How does a small helical protein grip a surface where exposed aromatic and aliphatic side chains lie among polar, charged loops? It has to cover the greasy patches without stripping water from polar groups that then find no partner. Here that surface belongs to a SnoaL-like domain-containing protein from Acinetobacter, and the binder is a 64-residue minibinder.

Target sequence: MPTEIIGDSYLGKEILQQIQDWDQAVINKDIDQITDHCAEDVSMFDVSSQMNGIEEYKTEWYKFSPYFNENMMISRKDIKVYTSDDLAIVHCFSKVEHKALVGKIKMPWCRTTICMKKEDQNWRLIHQHISMPINLADGKAIVLKDEPKLKLLG

Starting binder: MTKEEKREKYVEEMLEVGLDITKNKKLTKKEIRSKVEKYVDSELFQEGEPSMMGLIRHLQAKNN

This is the structural model for those sequences.
Amino acid sequence: MPTEIIGDSYLGKEILQQIQDWDQAVINKDIDQITDHCAEDVSMFDVSSQMNGIEEYKTEWYKFSPYFNENMMISRKDIKVYTSDDLAIVHCFSKVEHKALVGKIKMPWCRTTICMKKEDQNWRLIHQHISMPINLADGKAIVLKDEPKLKLLG
Amino acid sequence: MTKEEKREKYVEEMLEVGLDITKNKKLTKKEIRSKVEKYVDSELFQEGEPSMMGLIRHLQAKNN
């Protein structure tokens, strides 16, 4: 799956590495490492909740981290990275899966936007938005499986 | 495959995951199976397809 970098290639690769490190910290349940990659005033629009500031972000991770282990996987595809000086925007599709369900039950893709700012020589998360599309006729989620095309149901 | 056979297949598959992701918690297999059955029977699962977050939230829910 090709990753697209728009802007400085070296900065784009740094951003991709920070995201990989963040994903690994999540799998390892390393809350200190997860929050070390975040700005103090980080915000997140999650699928069904929202958090403002590092304390709310950390509190939410304490709720979810016990359910992650070496059999969990985070996948990303259609990654685009935009960089300009000390700001970066990444958007992709993302999925959390368990190895035991591969080839059995397909997990849905979420739409993900990640905003980062370079502070003290490090790229830090300042905002993340994760969503699933909804069908406007009934308000139900549209499940993005293997073909994450956004089409209105006809 | 019948509805009951399909449900049992989903319960067994989700139970395998549920047991693995709660292995460090003080939950019995019976408790975990009960929560998994509630998730599989839920409208979200039946209409919206499975998700890891849906399973986790059912595993977090208190028994009521």

All structures and outcomes are computed predictions, with nothing measured in a lab. Each variant is made from, and compared with, the template, meaning the best design so far. Target residues are always marked as such, and the rest belong to the binder.

## Variant 1

What does Q60->A do in helix 4?

Result: Predicted affinity holds steady, and the template stays. Alanine gives up a hydrogen bond to the backbone of target K63 but still touches target Y67, while I56 gains target F68. The bond appears dispensable.

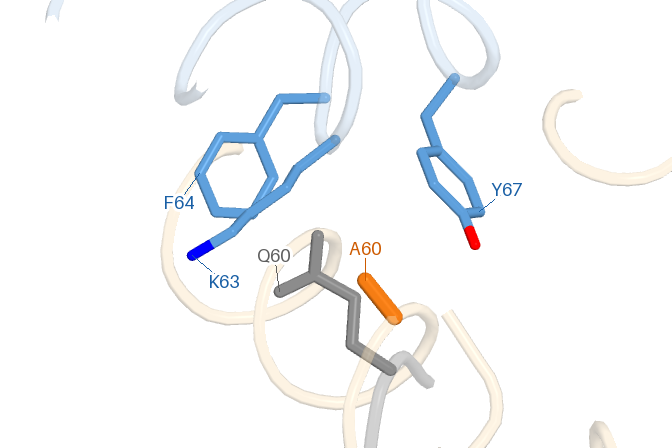
Q60->A beside target K63, F64 and Y67, with the old side chain gray, the new one orange and target residues blue. Throughout, dashed lines are the polar contacts of just the one model drawn; the text counts only contacts that most of the models share.

## Variant 2

How does I21->Y fare in helix 1?

Result: It is predicted to diminish binding greatly and is dropped. I21 rests against target Y67, whereas the tyrosine variant has no reliable placement. A bulky phenol may not fit where the compact isoleucine does.

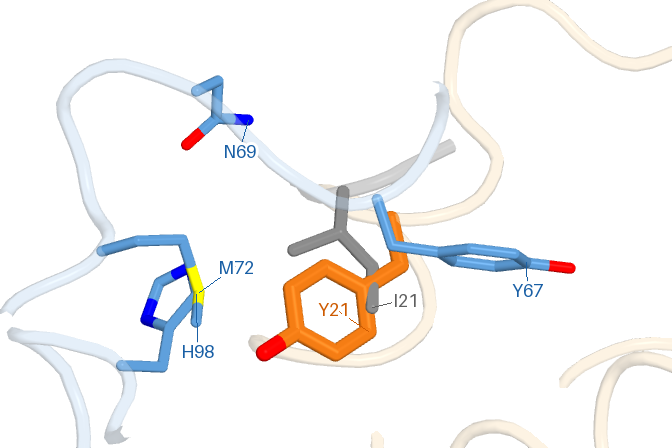
I21->Y with target Y67, N69, M72 and H98.

## Variant 3

What follows from E49->L + M52->R + R57->K + Q60->R, in helix 4 and the preceding loop?

Result: Predicted affinity falls sharply, and no trustworthy complex emerges. The likeliest cause is a charge replacing M52, which nestles among target M72, V96, E97, H98 and M107, though no edit is isolated.

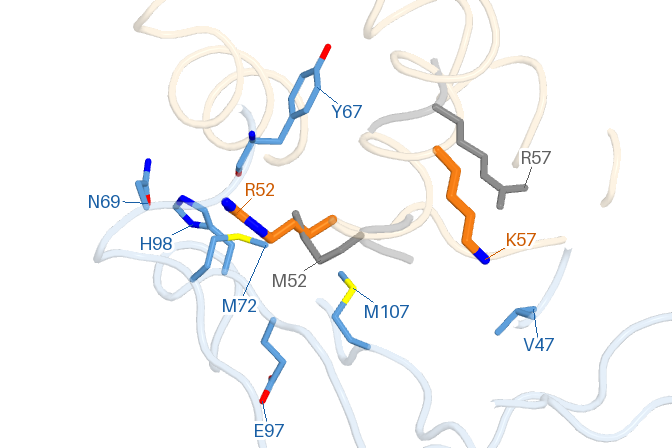
M52->R + R57->K overlaid on the earlier pose, near target M72, E97, H98 and M107.

## Variant 4

What about M52->I alone, in helix 4?

Result: Expected affinity barely moves, so methionine stays. Isoleucine keeps target M72, V96, E97 and M107 but loses target H98, and I21 picks up target M72. This patch seems to accept either hydrophobic shape.

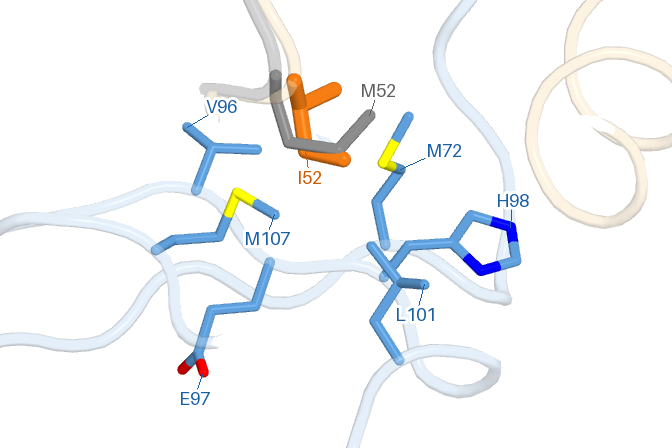
M52->I among target M72, V96, E97, H98 and M107.

## Variant 5

What happens with E49->Q, in the loop before helix 4?

Result: The edit is predicted to boost binding, and this variant becomes the template. Glutamate touches target V143 and forms a salt bridge with target K145. Glutamine keeps the first contact and trades the bridge for packing against target A141 and a hydrogen bond to its backbone. A neutral amide, able to donate as well as accept, may suit this stretch better.

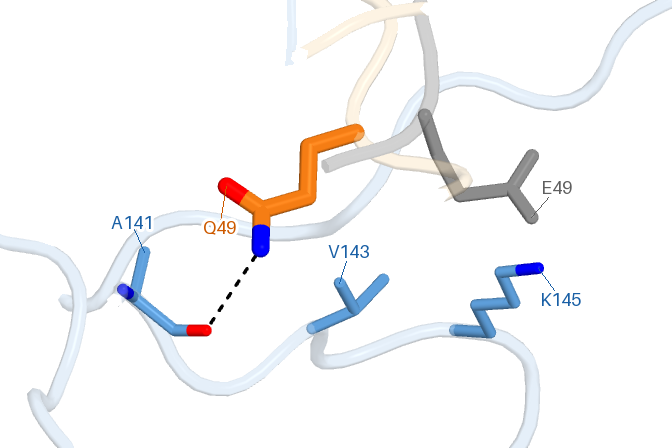
E49->Q with target A141, V143 and K145.

## Variant 6

How does M14->F play out in helix 1?

Result: Predicted binding is about the same, and the edit is set aside. The ring retains target L101 and I105 and reaches target M107, while Q49 bonds to the backbone of target I142. However, F45 leaves target I105, perhaps offsetting the gains.

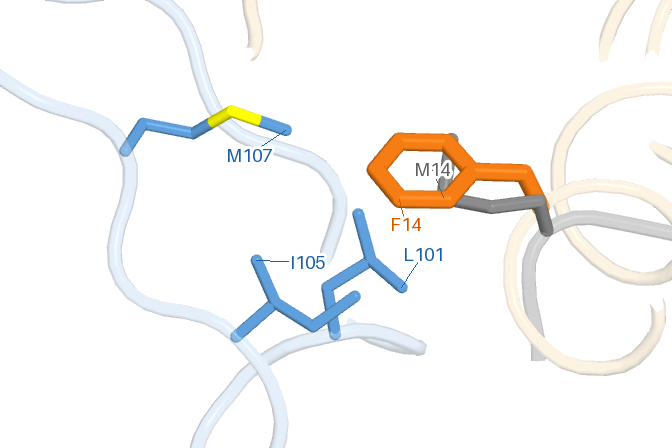
M14->F beside target L101, I105 and M107.

## Variant 7

What comes of F45->Y + Q49->G + P50->S + M52->E, running from helix 3 to helix 4?

Result: This is expected to be a far weaker binder, with no dependable pose. In the template, F45, P50 and M52 together cover nonpolar target residues including V96, I105 and M107. Burying a carboxylate could be costly, as could loosening the loop with glycine and serine.

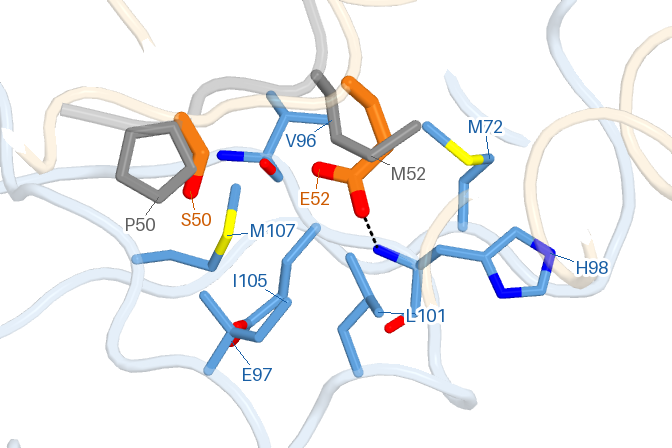
M52->E + P50->S with target M72, V96, I105 and M107.

## Variant 8

What is the effect of M14->F + K25->F + S51->D + Q60->P, spread over helices and loops?

Result: Predicted affinity stays level, so none is kept. F14 adds target M107, F25 adds target P66, and D51 meets target P108. Position 60 swaps its bond to target K63 for a backbone bond to target Y67. Meanwhile F45 and P50 lose hydrophobic contacts, so gains and losses may cancel.

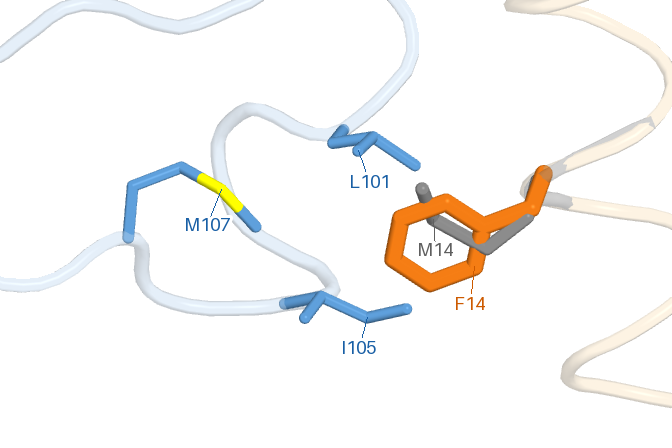
M14->F with target L101, I105 and M107.

## Variant 9

How does E13->D + E16->V + T22->G + E47->K fare, in helices 1 and 3?

Result: Little change in affinity is expected, and the template stands. D13 forms a salt bridge with target K104. Against that, V16 only grazes target A100, G22 loses target Y67, and K47 faces a like charge in target K140. These peripheral effects may be small or may balance.

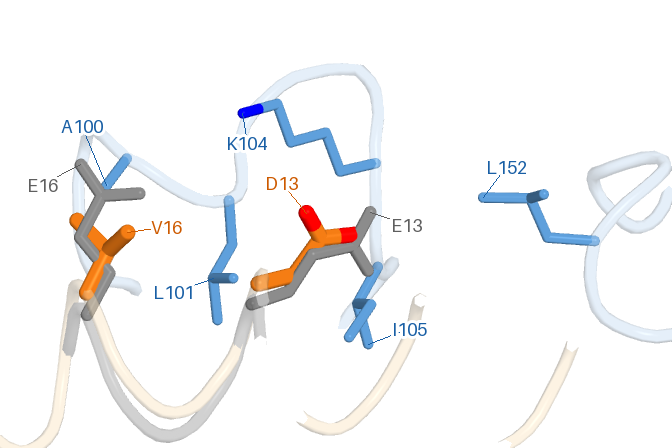
E13->D + E16->V near target A100, L101, K104 and I105.

## Variant 10

What does R57->K do in helix 4?

Result: It leaves predicted binding much as it is, and arginine stays. Lysine still lies against target F64 but lacks the salt bridge to target E60, suggesting that this pairing is not essential.

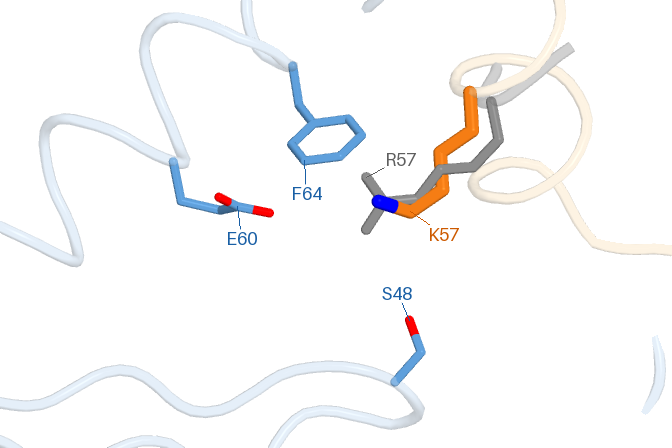
R57->K with target S48, E60 and F64.

## Variant 11

What about E16->Q + I21->L + N24->D + I56->Y, in helix 1, the next loop and helix 4?

Result: The set is expected to reduce affinity and is discarded. Positions 21 and 22 come off target Y67, and Y56 exchanges target F64 for target P66. D20 loses its backbone bond to target N69, and R57 its bridge to target E60. New shapes around the target's aromatic rings may shift the whole binder.

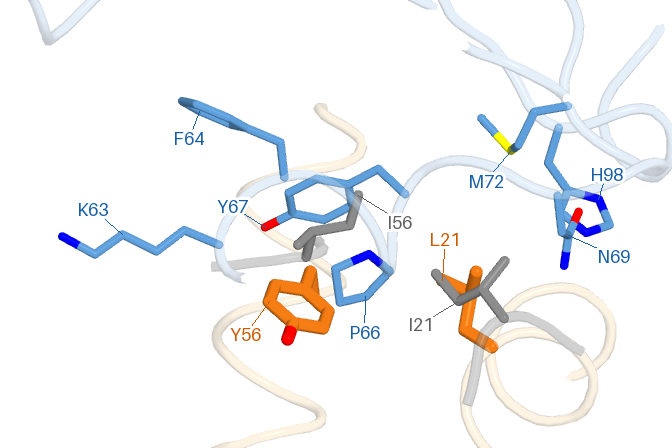
I21->L + I56->Y near target F64, P66, Y67 and N69.

## Variant 12

What follows from E47->N in helix 3?

Result: Predicted affinity is essentially unchanged, and glutamate remains. The salt bridge to target K140 fades to a glancing touch, and Q49 loses target V143. An exposed ion pair competes with water, which may explain its small worth.

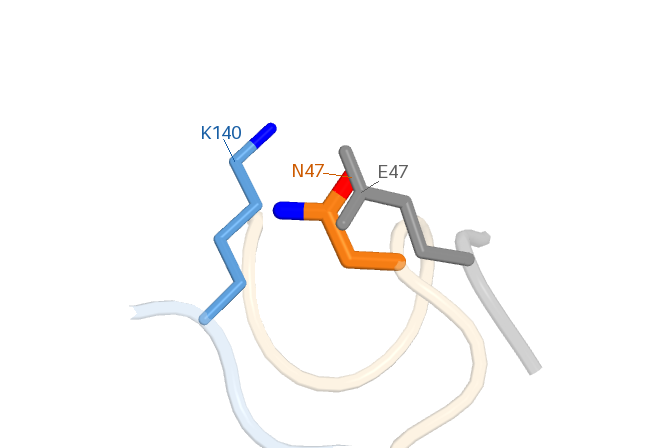
E47->N beside target K140.

## Variant 13

What happens with the helical edits E13->L + L19->K + L44->Y + L55->F?

Result: The variant is expected to bind about as well as the template and is not adopted. L13 keeps target K104 and adds target I105, while P50 loses its packing. The other edited positions make no lasting target contact before or after.

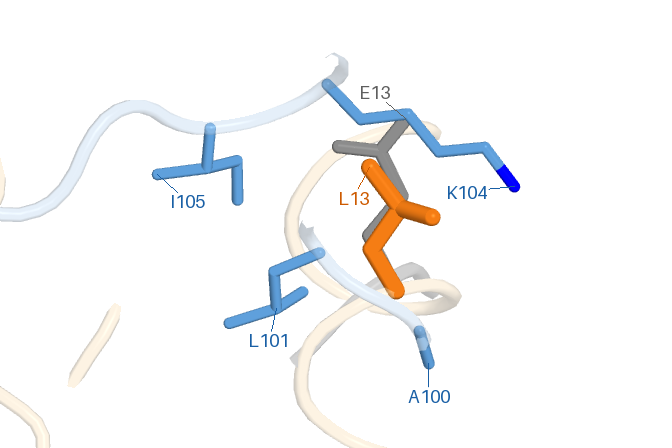
E13->L with target A100, L101, K104 and I105.

## Variant 14

How does D20->V fare in helix 1?

Result: Predicted affinity falls steeply, and the binder can no longer be placed with confidence. D20 hydrogen-bonds to target N69, N71 and H98. Valine's side chain can make none of these bonds, so the edit probably removes a polar anchor.

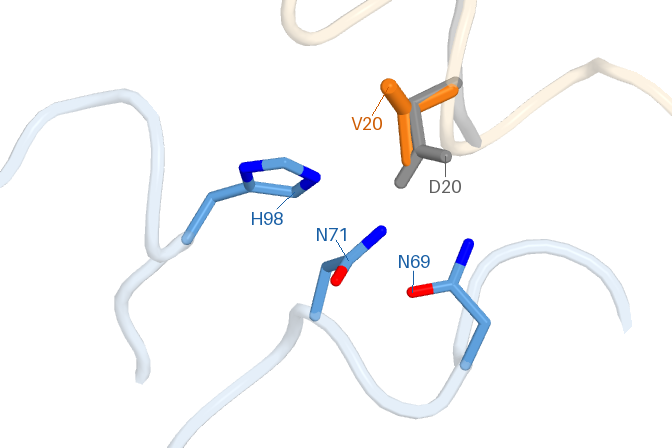
D20->V overlaid on the earlier pose, with target N69, N71 and H98.

## Variant 15

What comes of I21->V + K25->H + P50->V + L59->E, across helices and loops?

Result: A much weaker binder is expected. V21 still touches target Y67, and H25 gains a bond to the backbone of target P66. But V50 loses target P108, Q49 loses target V143, and M52 leaves target V96 and E97. Proline's rigidity may position this segment, although its effect is not isolated.

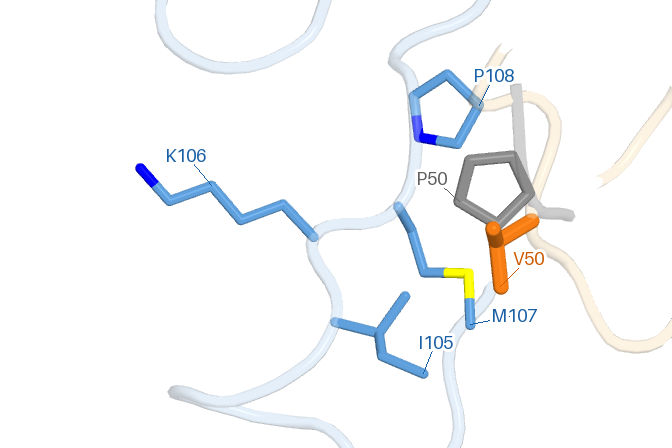
P50->V with target I105, K106, M107 and P108.

## Variant 16

What does E13->D + M14->F + M52->I + Q60->A do, in helices 1 and 4?

Result: Predicted affinity rises, and all four edits enter the template. D13 forms a salt bridge with target K104, F14 extends to target M107, I52 holds target V96, E97 and M107, and A60 meets target F64 and Y67. Nearby, I56 gains target F68 and R57 pairs with target D46, though F45, P50 and M53 each shed some packing.

Each edit has appeared before, alone or in company, without a clear effect. Small benefits may add up, and no single edit can take the credit.

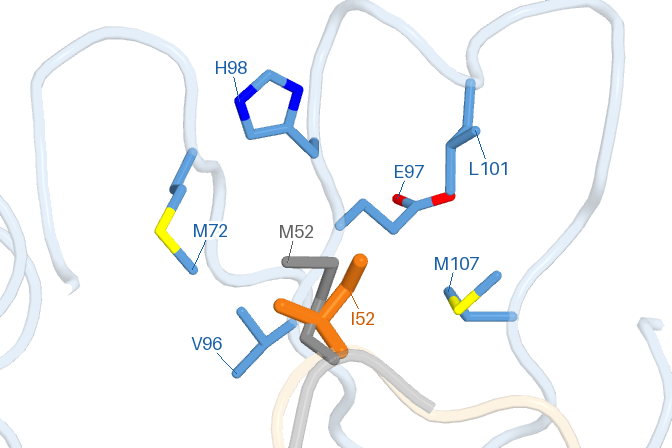
M52->I with target M72, V96, E97, H98 and M107.

## Variant 17

How does F14->Y + E16->L + I21->W + R57->M fare, in the same helices?

Result: These edits are predicted to diminish binding severely and are dropped. Y14 keeps the ring's contacts, and W21 bonds to the backbone of target Y67. However, L16 forfeits a salt bridge to target K104, and M57 loses arginine's links to target D46, S48, S49 and E60. Lost polar pairing and added bulk at 21 are both plausible causes.

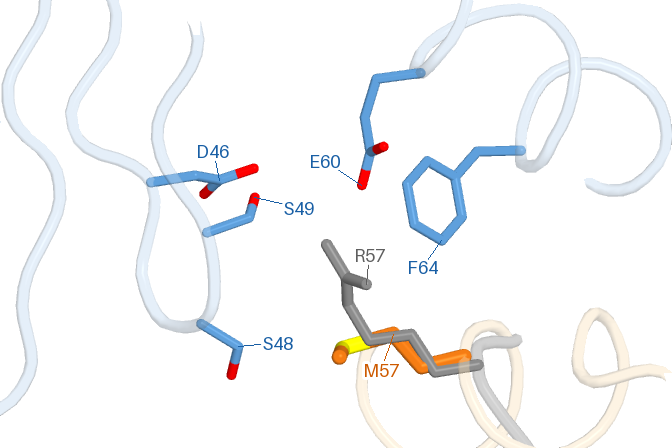
R57->M among target D46, S48, S49, E60 and F64.

## Variant 18

What about G48->L, in the loop after helix 3?

Result: It is expected to reduce affinity greatly, leaving no reliable complex. G48 only brushes target P108 and V143, so contacts do not explain this. The loop may need glycine's backbone freedom, or lack room for a side chain.

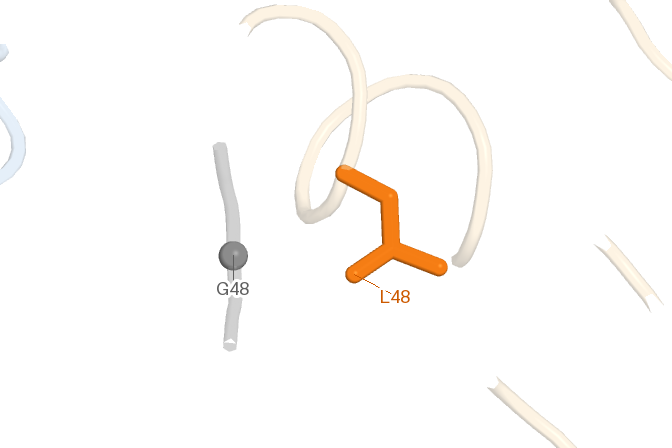
G48->L overlaid on the earlier pose.

## Which design comes out ahead?

Variant 16 is expected to be a far stronger binder than the start, and carries E13->D + M14->F + E49->Q + M52->I + Q60->A.

Final binder: MTKEEKREKYVEDFLEVGLDITKNKKLTKKEIRSKVEKYVDSELFQEGQPSIMGLIRHLAAKNN

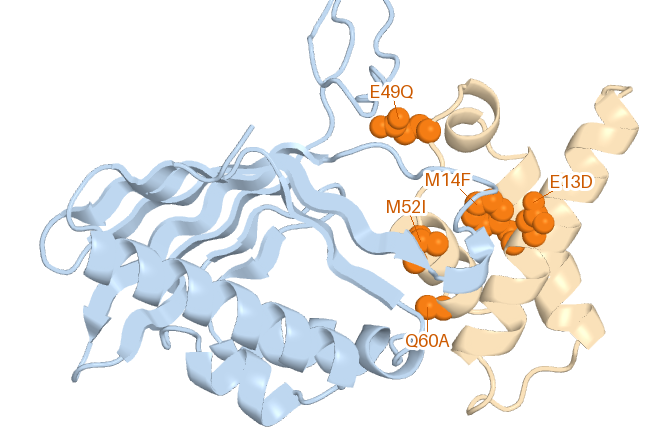
The final complex, with the target pale blue, the binder pale orange and side chains that differ from the start as orange spheres.

## What does this target want from a binder?

The predictions favor hydrophobic packing held in register by polar contacts. D20 supplies the hydrogen bonds to target N69, N71 and H98. Isoleucines at 21 and 56 flank target Y67, while F14, V17 and a nonpolar residue at 52 cover target V96, L101, I105 and M107. A neutral amide is preferred at 49, between G48 and P50, and a positive side chain at 57 suits the area around target D46 and E60. D13, F14, I52 and A60 are favored as a group, and position 47 is forgiving.

The predictions argue most directly against valine at 20, a large aromatic at 21 and leucine at 48. Combined edits also caution, less certainly, against a charge at 52, replacing P50, tyrosine at 56 and removing the charge at 57.